Mutating a minibinder against a glucokinase regulatory-like protein

The target is a glucokinase regulatory-like protein from Bacillaceae.

Target sequence: MKIDTASTKEILHVMNKEDQKVALAVQEVLPNVEVAVEFVSELFQKEGRLIYVGAGTSGRTPYVIGALRYAKSVKAKTVALSCNGNSLIGKEADHSIEVVVGPEVLTGFTRLKAASAHKMILNMISTAAMIKVGKAYENLMIDVHVSNEKLKERAIGIICKITGVSYEQASQTLEEANNEVKTAVIMIKTNENYDTAKTLLNNAGGYVRKAIEHYV

Starting binder sequence: DDDDEEDDGRPGIKIIRRNISDSGRRLKITIIRFDDSVSNEERLDAFKRVLKDAPEYVVIVHAADD

Co-folded model of the target and the binder:
Amino acid sequence: MKIDTASTKEILHVMNKEDQKVALAVQEVLPNVEVAVEFVSELFQKEGRLIYVGAGTSGRTPYVIGALRYAKSVKAKTVALSCNGNSLIGKEADHSIEVVVGPEVLTGFTRLKAASAHKMILNMISTAAMIKVGKAYENLMIDVHVSNEKLKERAIGIICKITGVSYEQASQTLEEANNEVKTAVIMIKTNENYDTAKTLLNNAGGYVRKAIEHYV
Amino acid sequence: DDDDEEDDGRPGIKIIRRNISDSGRRLKITIIRFDDSVSNEERLDAFKRVLKDAPEYVVIVHAADD
Repeated sequence: MKIDTASTKEILHVMNKEDQKVALAVQEVLPNVEVAVEFVSELFQKEGRLIYVGAGTSGRTPYVIGALRYAKSVKAKTVALSCNGNSLIGKEADHSIEVVVGPEVLTGFTRLKAASAHKMILNMISTAAMIKVGKAYENLMIDVHVSNEKLKERAIGIICKITGVSYEQASQTLEEANNEVKTAVIMIKTNENYDTAKTLLNNAGGYVRKAIEHYV
Repeated sequence: DDDDEEDDGRPGIKIIRRNISDSGRRLKITIIRFDDSVSNEERLDAFKRVLKDAPEYVVIVHAADD
């Protein structure tokens, strides 16, 4: 179809059909996106920092190469995101995500399909990393060892947050669980005694969420 | 969301810091944006300043037009 003679309806259908290809292109690179998610998730376990930087248009390659090299010199992990295979920035980074979306529908406009793909992937990385960090942090909160009064108060707070019960119930259950936070959470969630909760925890390999999710 | 936009004192350079807190843990994100008027040399200087206080970083560079 020649876009310059097309009706508005035809133009919109062509644009929509091309936009549908963007999601499929992103699907093809999900394994590479997963690597970036792991980099970011590991970073937050070390209380590090995620830096997003847009490279801009052509003519910025010297800046991007310099930035990637500097980042590596200070031991940062680098990810290059581009819409071209075998890109120069991809060769310079520790990991490359090259999402090939095909030609744009309209010459002379900003690369709409490329921008859409990048937005999807960047949102996936940040959202998935946050989900993983939330899961890892939740498990860490449950692993608090109660060895003094300050840690006991923190443990009660963690139980309240996870289970939604009152301070009094959390405090009582923690005591009944011999100060074992994981066991106390299971006791509340399943309404079982200490021995049963301990067995459920052991059978779930020490993972509270699995112990609760599989309890019937 | 706590969004802090830092003006680097140079026209066309914006540094946005986000801290998303969840139960005592923070997701620390820095976004660096440049107007087209900012030279490659100025972009690299700003980037280096953001990273100079290194602990661990992951840097994601995206090329919108390549």

Nothing here is measured experimentally; all structures and binding effects are computed predictions.

1. What does Asp66Asn do at the binder's tail, where the aspartate's backbone hydrogen-bonds to target Asn84 and Arg111? The mutation is predicted to be tolerated, and the starting design remains the incumbent. Asn66 only grazes target Ser58 and Asn84, which suggests that the original bonds contribute little.

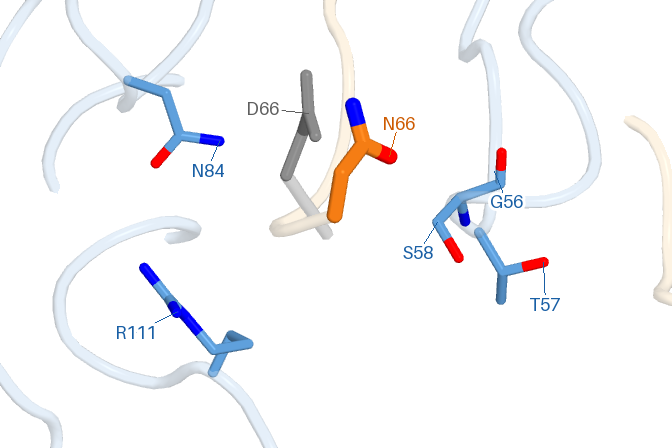
Asp66Asn is shown near target Ser58, Asn84 and Arg111, with the old side chain gray, the new one orange and target residues blue. In every panel, a dashed line is a polar contact in that particular model; some don't hold up in repeat predictions, and the text doesn't count them.

2. How does Leu27Ile + His62Leu fare? Leu27, in the binder's second strand, rests against target Phe44 and Met130. His62, in the third, pairs its backbone with target Val53 and Ala55 and touches Gly54, Leu81 and Leu122. The mutant is predicted to bind better and becomes the incumbent. Ile27 keeps the same partners, but the pose shifts: Leu62 pairs with target Val79 and Leu81, as binder Val61 did before, and lies against target Val53, Ala55 and Leu68. The third strand has apparently slipped by one residue, giving leucine a suitably nonpolar setting, though neither mutation can be credited alone.

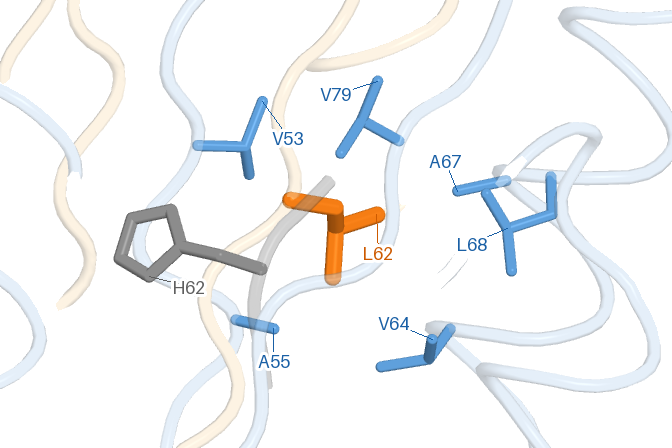
His62Leu is shown among target Val53, Ala55, Leu68 and Val79, with the old binder laid onto the new pose.

3. What follows from Leu44Met in the binder's helix, where leucine meets target Tyr63, Gly66 and Ala67? Predicted binding is about the same, so the incumbent stays. Methionine reaches the same stretch of target helix, and its flexible, nonpolar chain probably covers it much as leucine does.

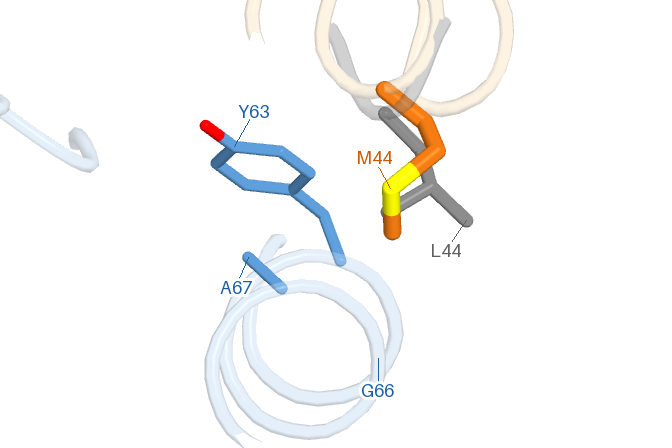
Leu44Met is shown beside target Tyr63, Gly66 and Ala67.

4. What is the effect of Arg25Glu in the second strand, where arginine forms a salt bridge with target Glu47 and a hydrogen bond to the backbone of Gln45? This mutant is a poorer predicted binder and is dropped. Glu25 finds no lasting partner, and binder Lys28 no longer leans on target Arg49. A likely cause is repulsion between the new carboxylate and target Glu47.

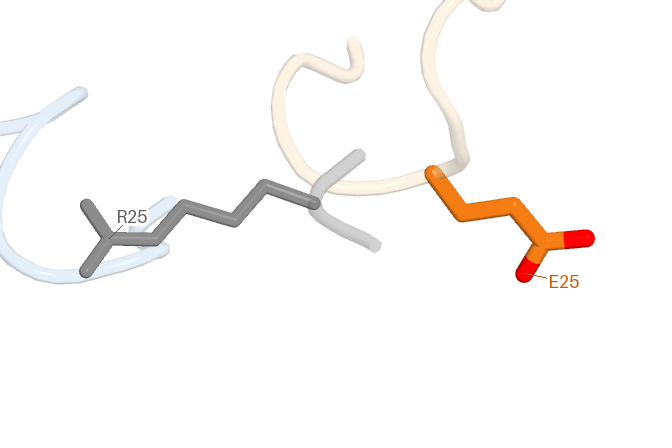
Arg25Glu is shown with the old binder laid onto the new pose and no target residue near enough to draw.

5. How does the second strand respond to Ile32Val, given that isoleucine touches target Ile51 and Val53 and pairs its backbone with Tyr52 and Gly54? The change is predicted to be tolerated, and the incumbent stands. Valine loses target Ile51 but retains Val53 and the backbone pairing. A slightly smaller branched side chain, still well suited to a strand, seems sufficient.

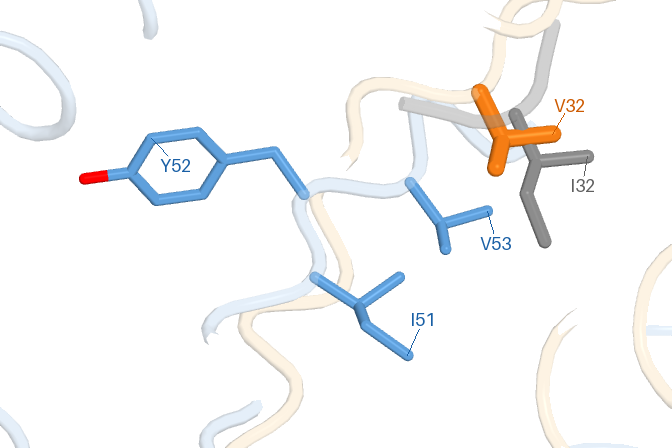
Ile32Val is shown alongside target Ile51, Tyr52 and Val53.

6. What about Arg25Thr, which replaces the arginine bonded to target Gln45 and Glu47? The mutant is predicted to bind about as well as the incumbent and is not carried forward. Thr25 instead touches target Lys135 and makes a backbone hydrogen bond with it. The salt bridge thus looks replaceable, and glutamate's penalty more plausibly comes from its negative charge than from the loss of arginine.

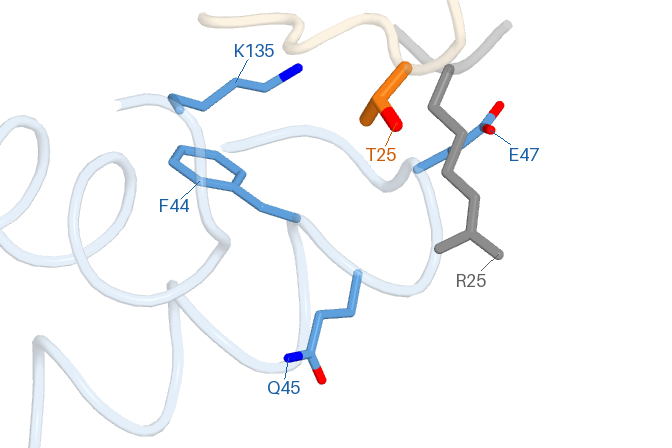
Arg25Thr is shown with target Phe44, Gln45, Glu47 and Lys135.

7. What does Tyr57Asn + Ala63Gln bring? Tyr57, in a binder loop, touches target Lys46 and pairs with the backbone of Arg49. Ala63, in the third strand, pairs with target Val53 and Ala55 and contacts Leu81 and His118. Predicted binding hardly changes, leaving the incumbent in place. Asn57 preserves the tyrosine's contacts, while Gln63 hydrogen-bonds to target His118 and reaches Gly54 and Leu122 but gives up Ala55 and Leu81. Binder Leu62 also loses target Val53 and Leu68, so gains and losses may cancel.

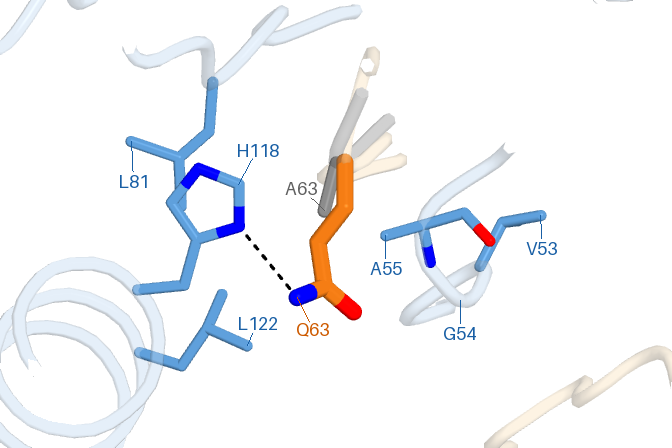
Ala63Gln is shown among target Val53, Gly54, His118 and Leu122.

8. What happens with Ile32Gly + Leu44Val, when the strand isoleucine lies against target Ile51 and Val53 and the helix leucine against Tyr63, Gly66 and Ala67? The pair is predicted to be damaging and is discarded. Gly32 holds no stable contact, even through its backbone, and Val44 no longer reaches target Ala67. Glycine removes nonpolar surface and probably loosens the strand, while valine is generally less suited to a helix than leucine. Either or both could be responsible.

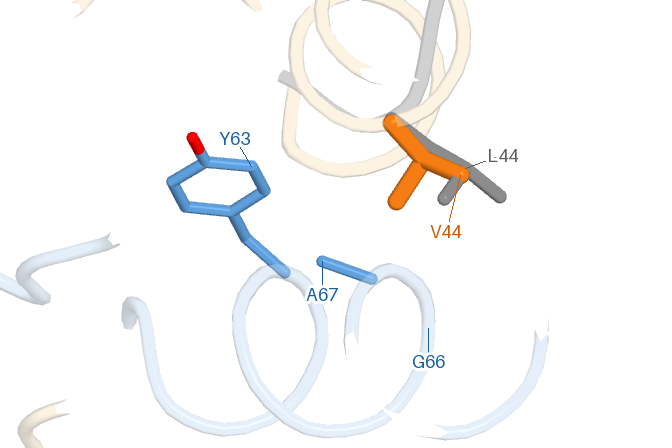
Leu44Val is shown next to target Tyr63, Gly66 and Ala67.

9. How does Tyr57Pro affect the loop, where tyrosine contacts target Lys46 and the backbone of Arg49? This mutant is predicted to bind more tightly and takes over as the incumbent. Pro57 loses target Lys46 but keeps the backbone bond, which its carbonyl can still accept. Binder Glu56 replaces Pro55 against target Gly48 and Arg49 and forms a salt bridge with that arginine. Since asparagine here brought no gain in a double mutant, the benefit may come from proline's ring restraining the loop and positioning Glu56.

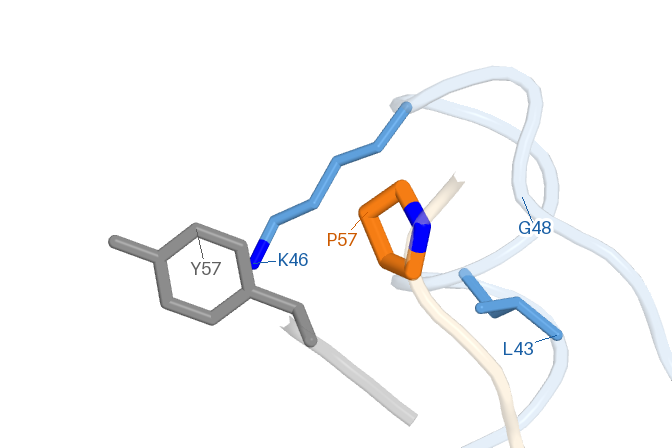
Tyr57Pro is shown near target Leu43, Lys46 and Gly48.

10. What comes of Ile60Val in the third strand, where isoleucine pairs with the backbone of target Lys77 and Val79? It is predicted to be tolerated, and the incumbent is retained. Valine makes the same bonds, so this position appears to work mainly through its backbone.

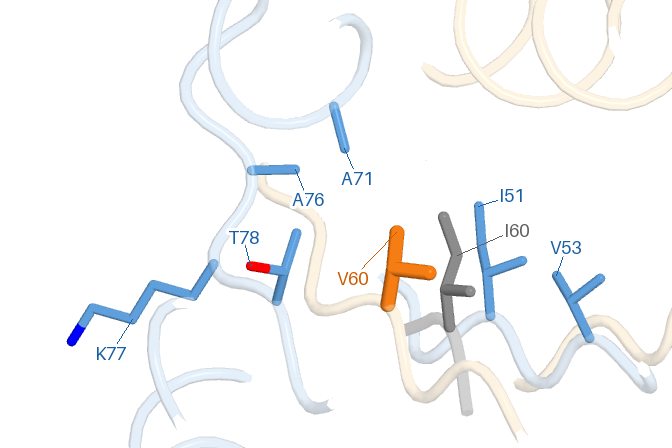
Ile60Val is shown with target Ile51, Val53, Lys77 and Thr78.

11. Where does Thr30Val + Asp66Asn lead? Thr30, in the second strand, hydrogen-bonds to target Arg49, touches Ile51 and pairs with Leu50 and Tyr52, while binder Asp66 now hydrogen-bonds to target Thr61. The mutant is predicted to bind worse and is set aside. Asn66 keeps its bond and Val30 keeps the strand pairing, but valine touches target Arg49 without bonding to it. Binder Ile27 also loses target Met130. The missing hydroxyl is a plausible cause, although Asp66Asn was tested alone only in the earlier pose.

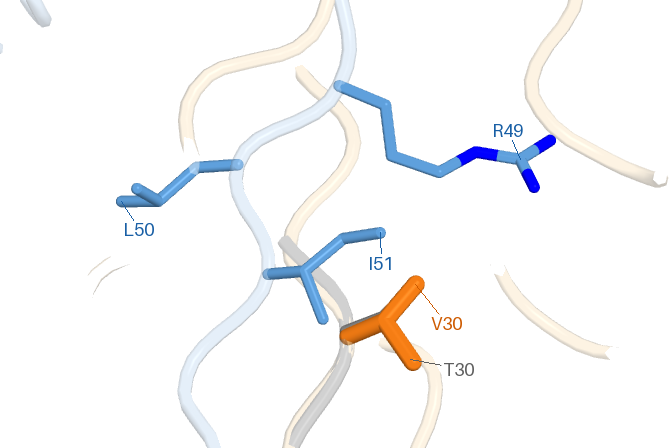
Thr30Val is shown beside target Arg49, Leu50 and Ile51, with the old binder laid onto the new pose.

12. What does Arg17His do in the first strand, where arginine only brushes target Arg49? The predicted effect is neutral, so the incumbent stays. Histidine is just as peripheral, which may be why the swap matters little. Elsewhere, binder Asp65 gains a hydrogen bond to target His118, and binder Asp22 approaches the similarly charged target Asp143.

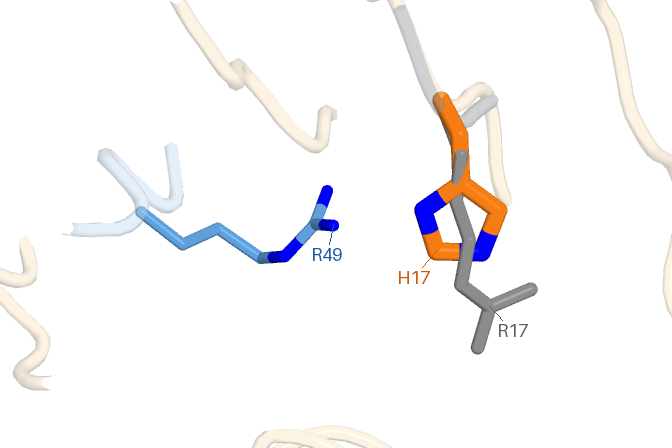
Arg17His is shown near target Arg49, with the old binder laid onto the new pose.

13. How does Ile27Arg fare in the second strand, where isoleucine sits against target Phe44 and Met130? It is predicted to bind more weakly and is not kept. Arg27 retains only target Phe44, and binder Glu56 loses its salt bridge with target Arg49. A charged group is probably a poor match for this nonpolar patch, and the disturbed loop may add to the cost.

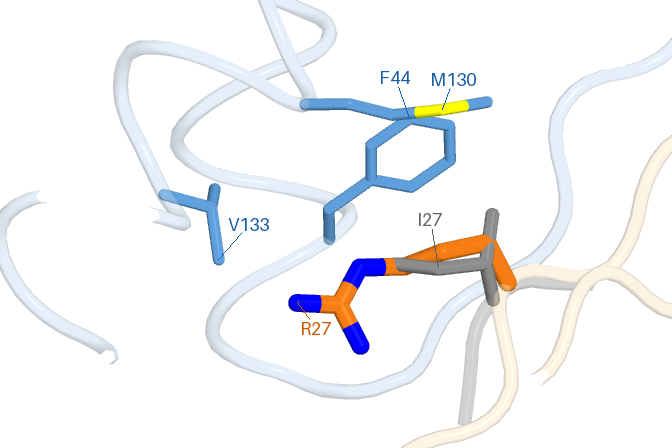
Ile27Arg is shown with target Phe44, Met130 and Val133.

14. What results from Arg25Tyr, now that the arginine merely skims target Gln45 and Val133? The mutation is predicted to be tolerated, without displacing the incumbent. Tyrosine settles against target Gln45, Val133 and Tyr137. The extra contact brings no clear gain, consistent with an edge position that accepts varied side chains, though not glutamate.

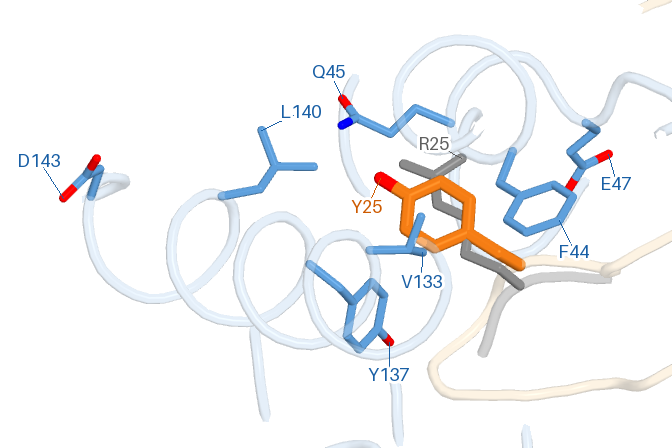
Arg25Tyr is shown among target Gln45, Glu47, Val133 and Tyr137.

15. What does Ile60Val + Ala63Ile do to the third strand, where Ile60 pairs with target Lys77 and Val79, and Ala63 pairs with target Val53 and Ala55 while touching Leu81 and His118? Predicted binding is essentially unchanged, and the incumbent stands. The backbone pairing survives, and Ile63 contacts target Gly54, His118 and Leu122. Binder Val61 loses target Leu122, so the larger side chain may simply redistribute the packing.

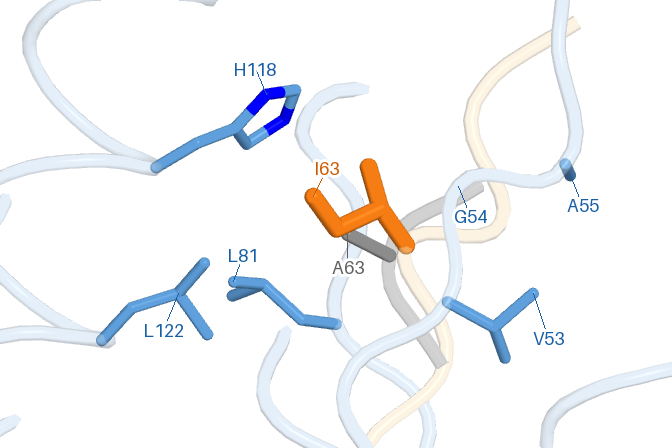
Ala63Ile is shown beside target Gly54, Leu81, His118 and Leu122.

The best design overall carries Leu27Ile + Tyr57Pro + His62Leu and is predicted to bind far better than the start, with a confidently modelled interface.

Final binder sequence: DDDDEEDDGRPGIKIIRRNISDSGRRIKITIIRFDDSVSNEERLDAFKRVLKDAPEPVVIVLAADD

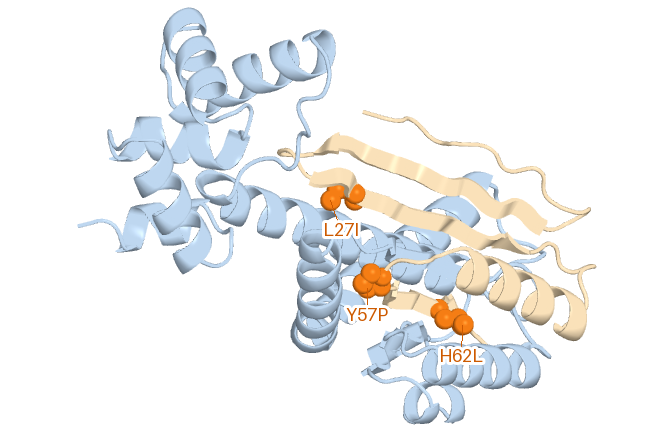
The final complex is shown with the target pale blue, the binder pale orange and the side chains that differ from the start as orange spheres.

The predictions favor a binder that shares a sheet with this target. Binder positions 28, 30 and 32 pair with target Leu50, Tyr52 and Gly54, while positions 57 to 64 run between the target segments Arg49 to Ala55 and Lys77 to Leu81. Nonpolar side chains accompany this pairing: isoleucine at binder position 27 against target Phe44 and Met130, isoleucine or valine at 32, and leucine at 62. In the binder's helix, leucine or methionine suits position 44, and the unmutated Phe47 and Leu51 cover target Tyr70 and Ala71.

Near target Arg49, the predictions favor binder Thr30 as a hydrogen-bond partner and Pro57 beside the salt-bridging Glu56. Binder positions 17, 60 and 63 accept the substitutions tried. They argue against glutamate at 25 and arginine at 27 and, less certainly because the mutations came in pairs, against glycine at 32 and valine at 30 or 44.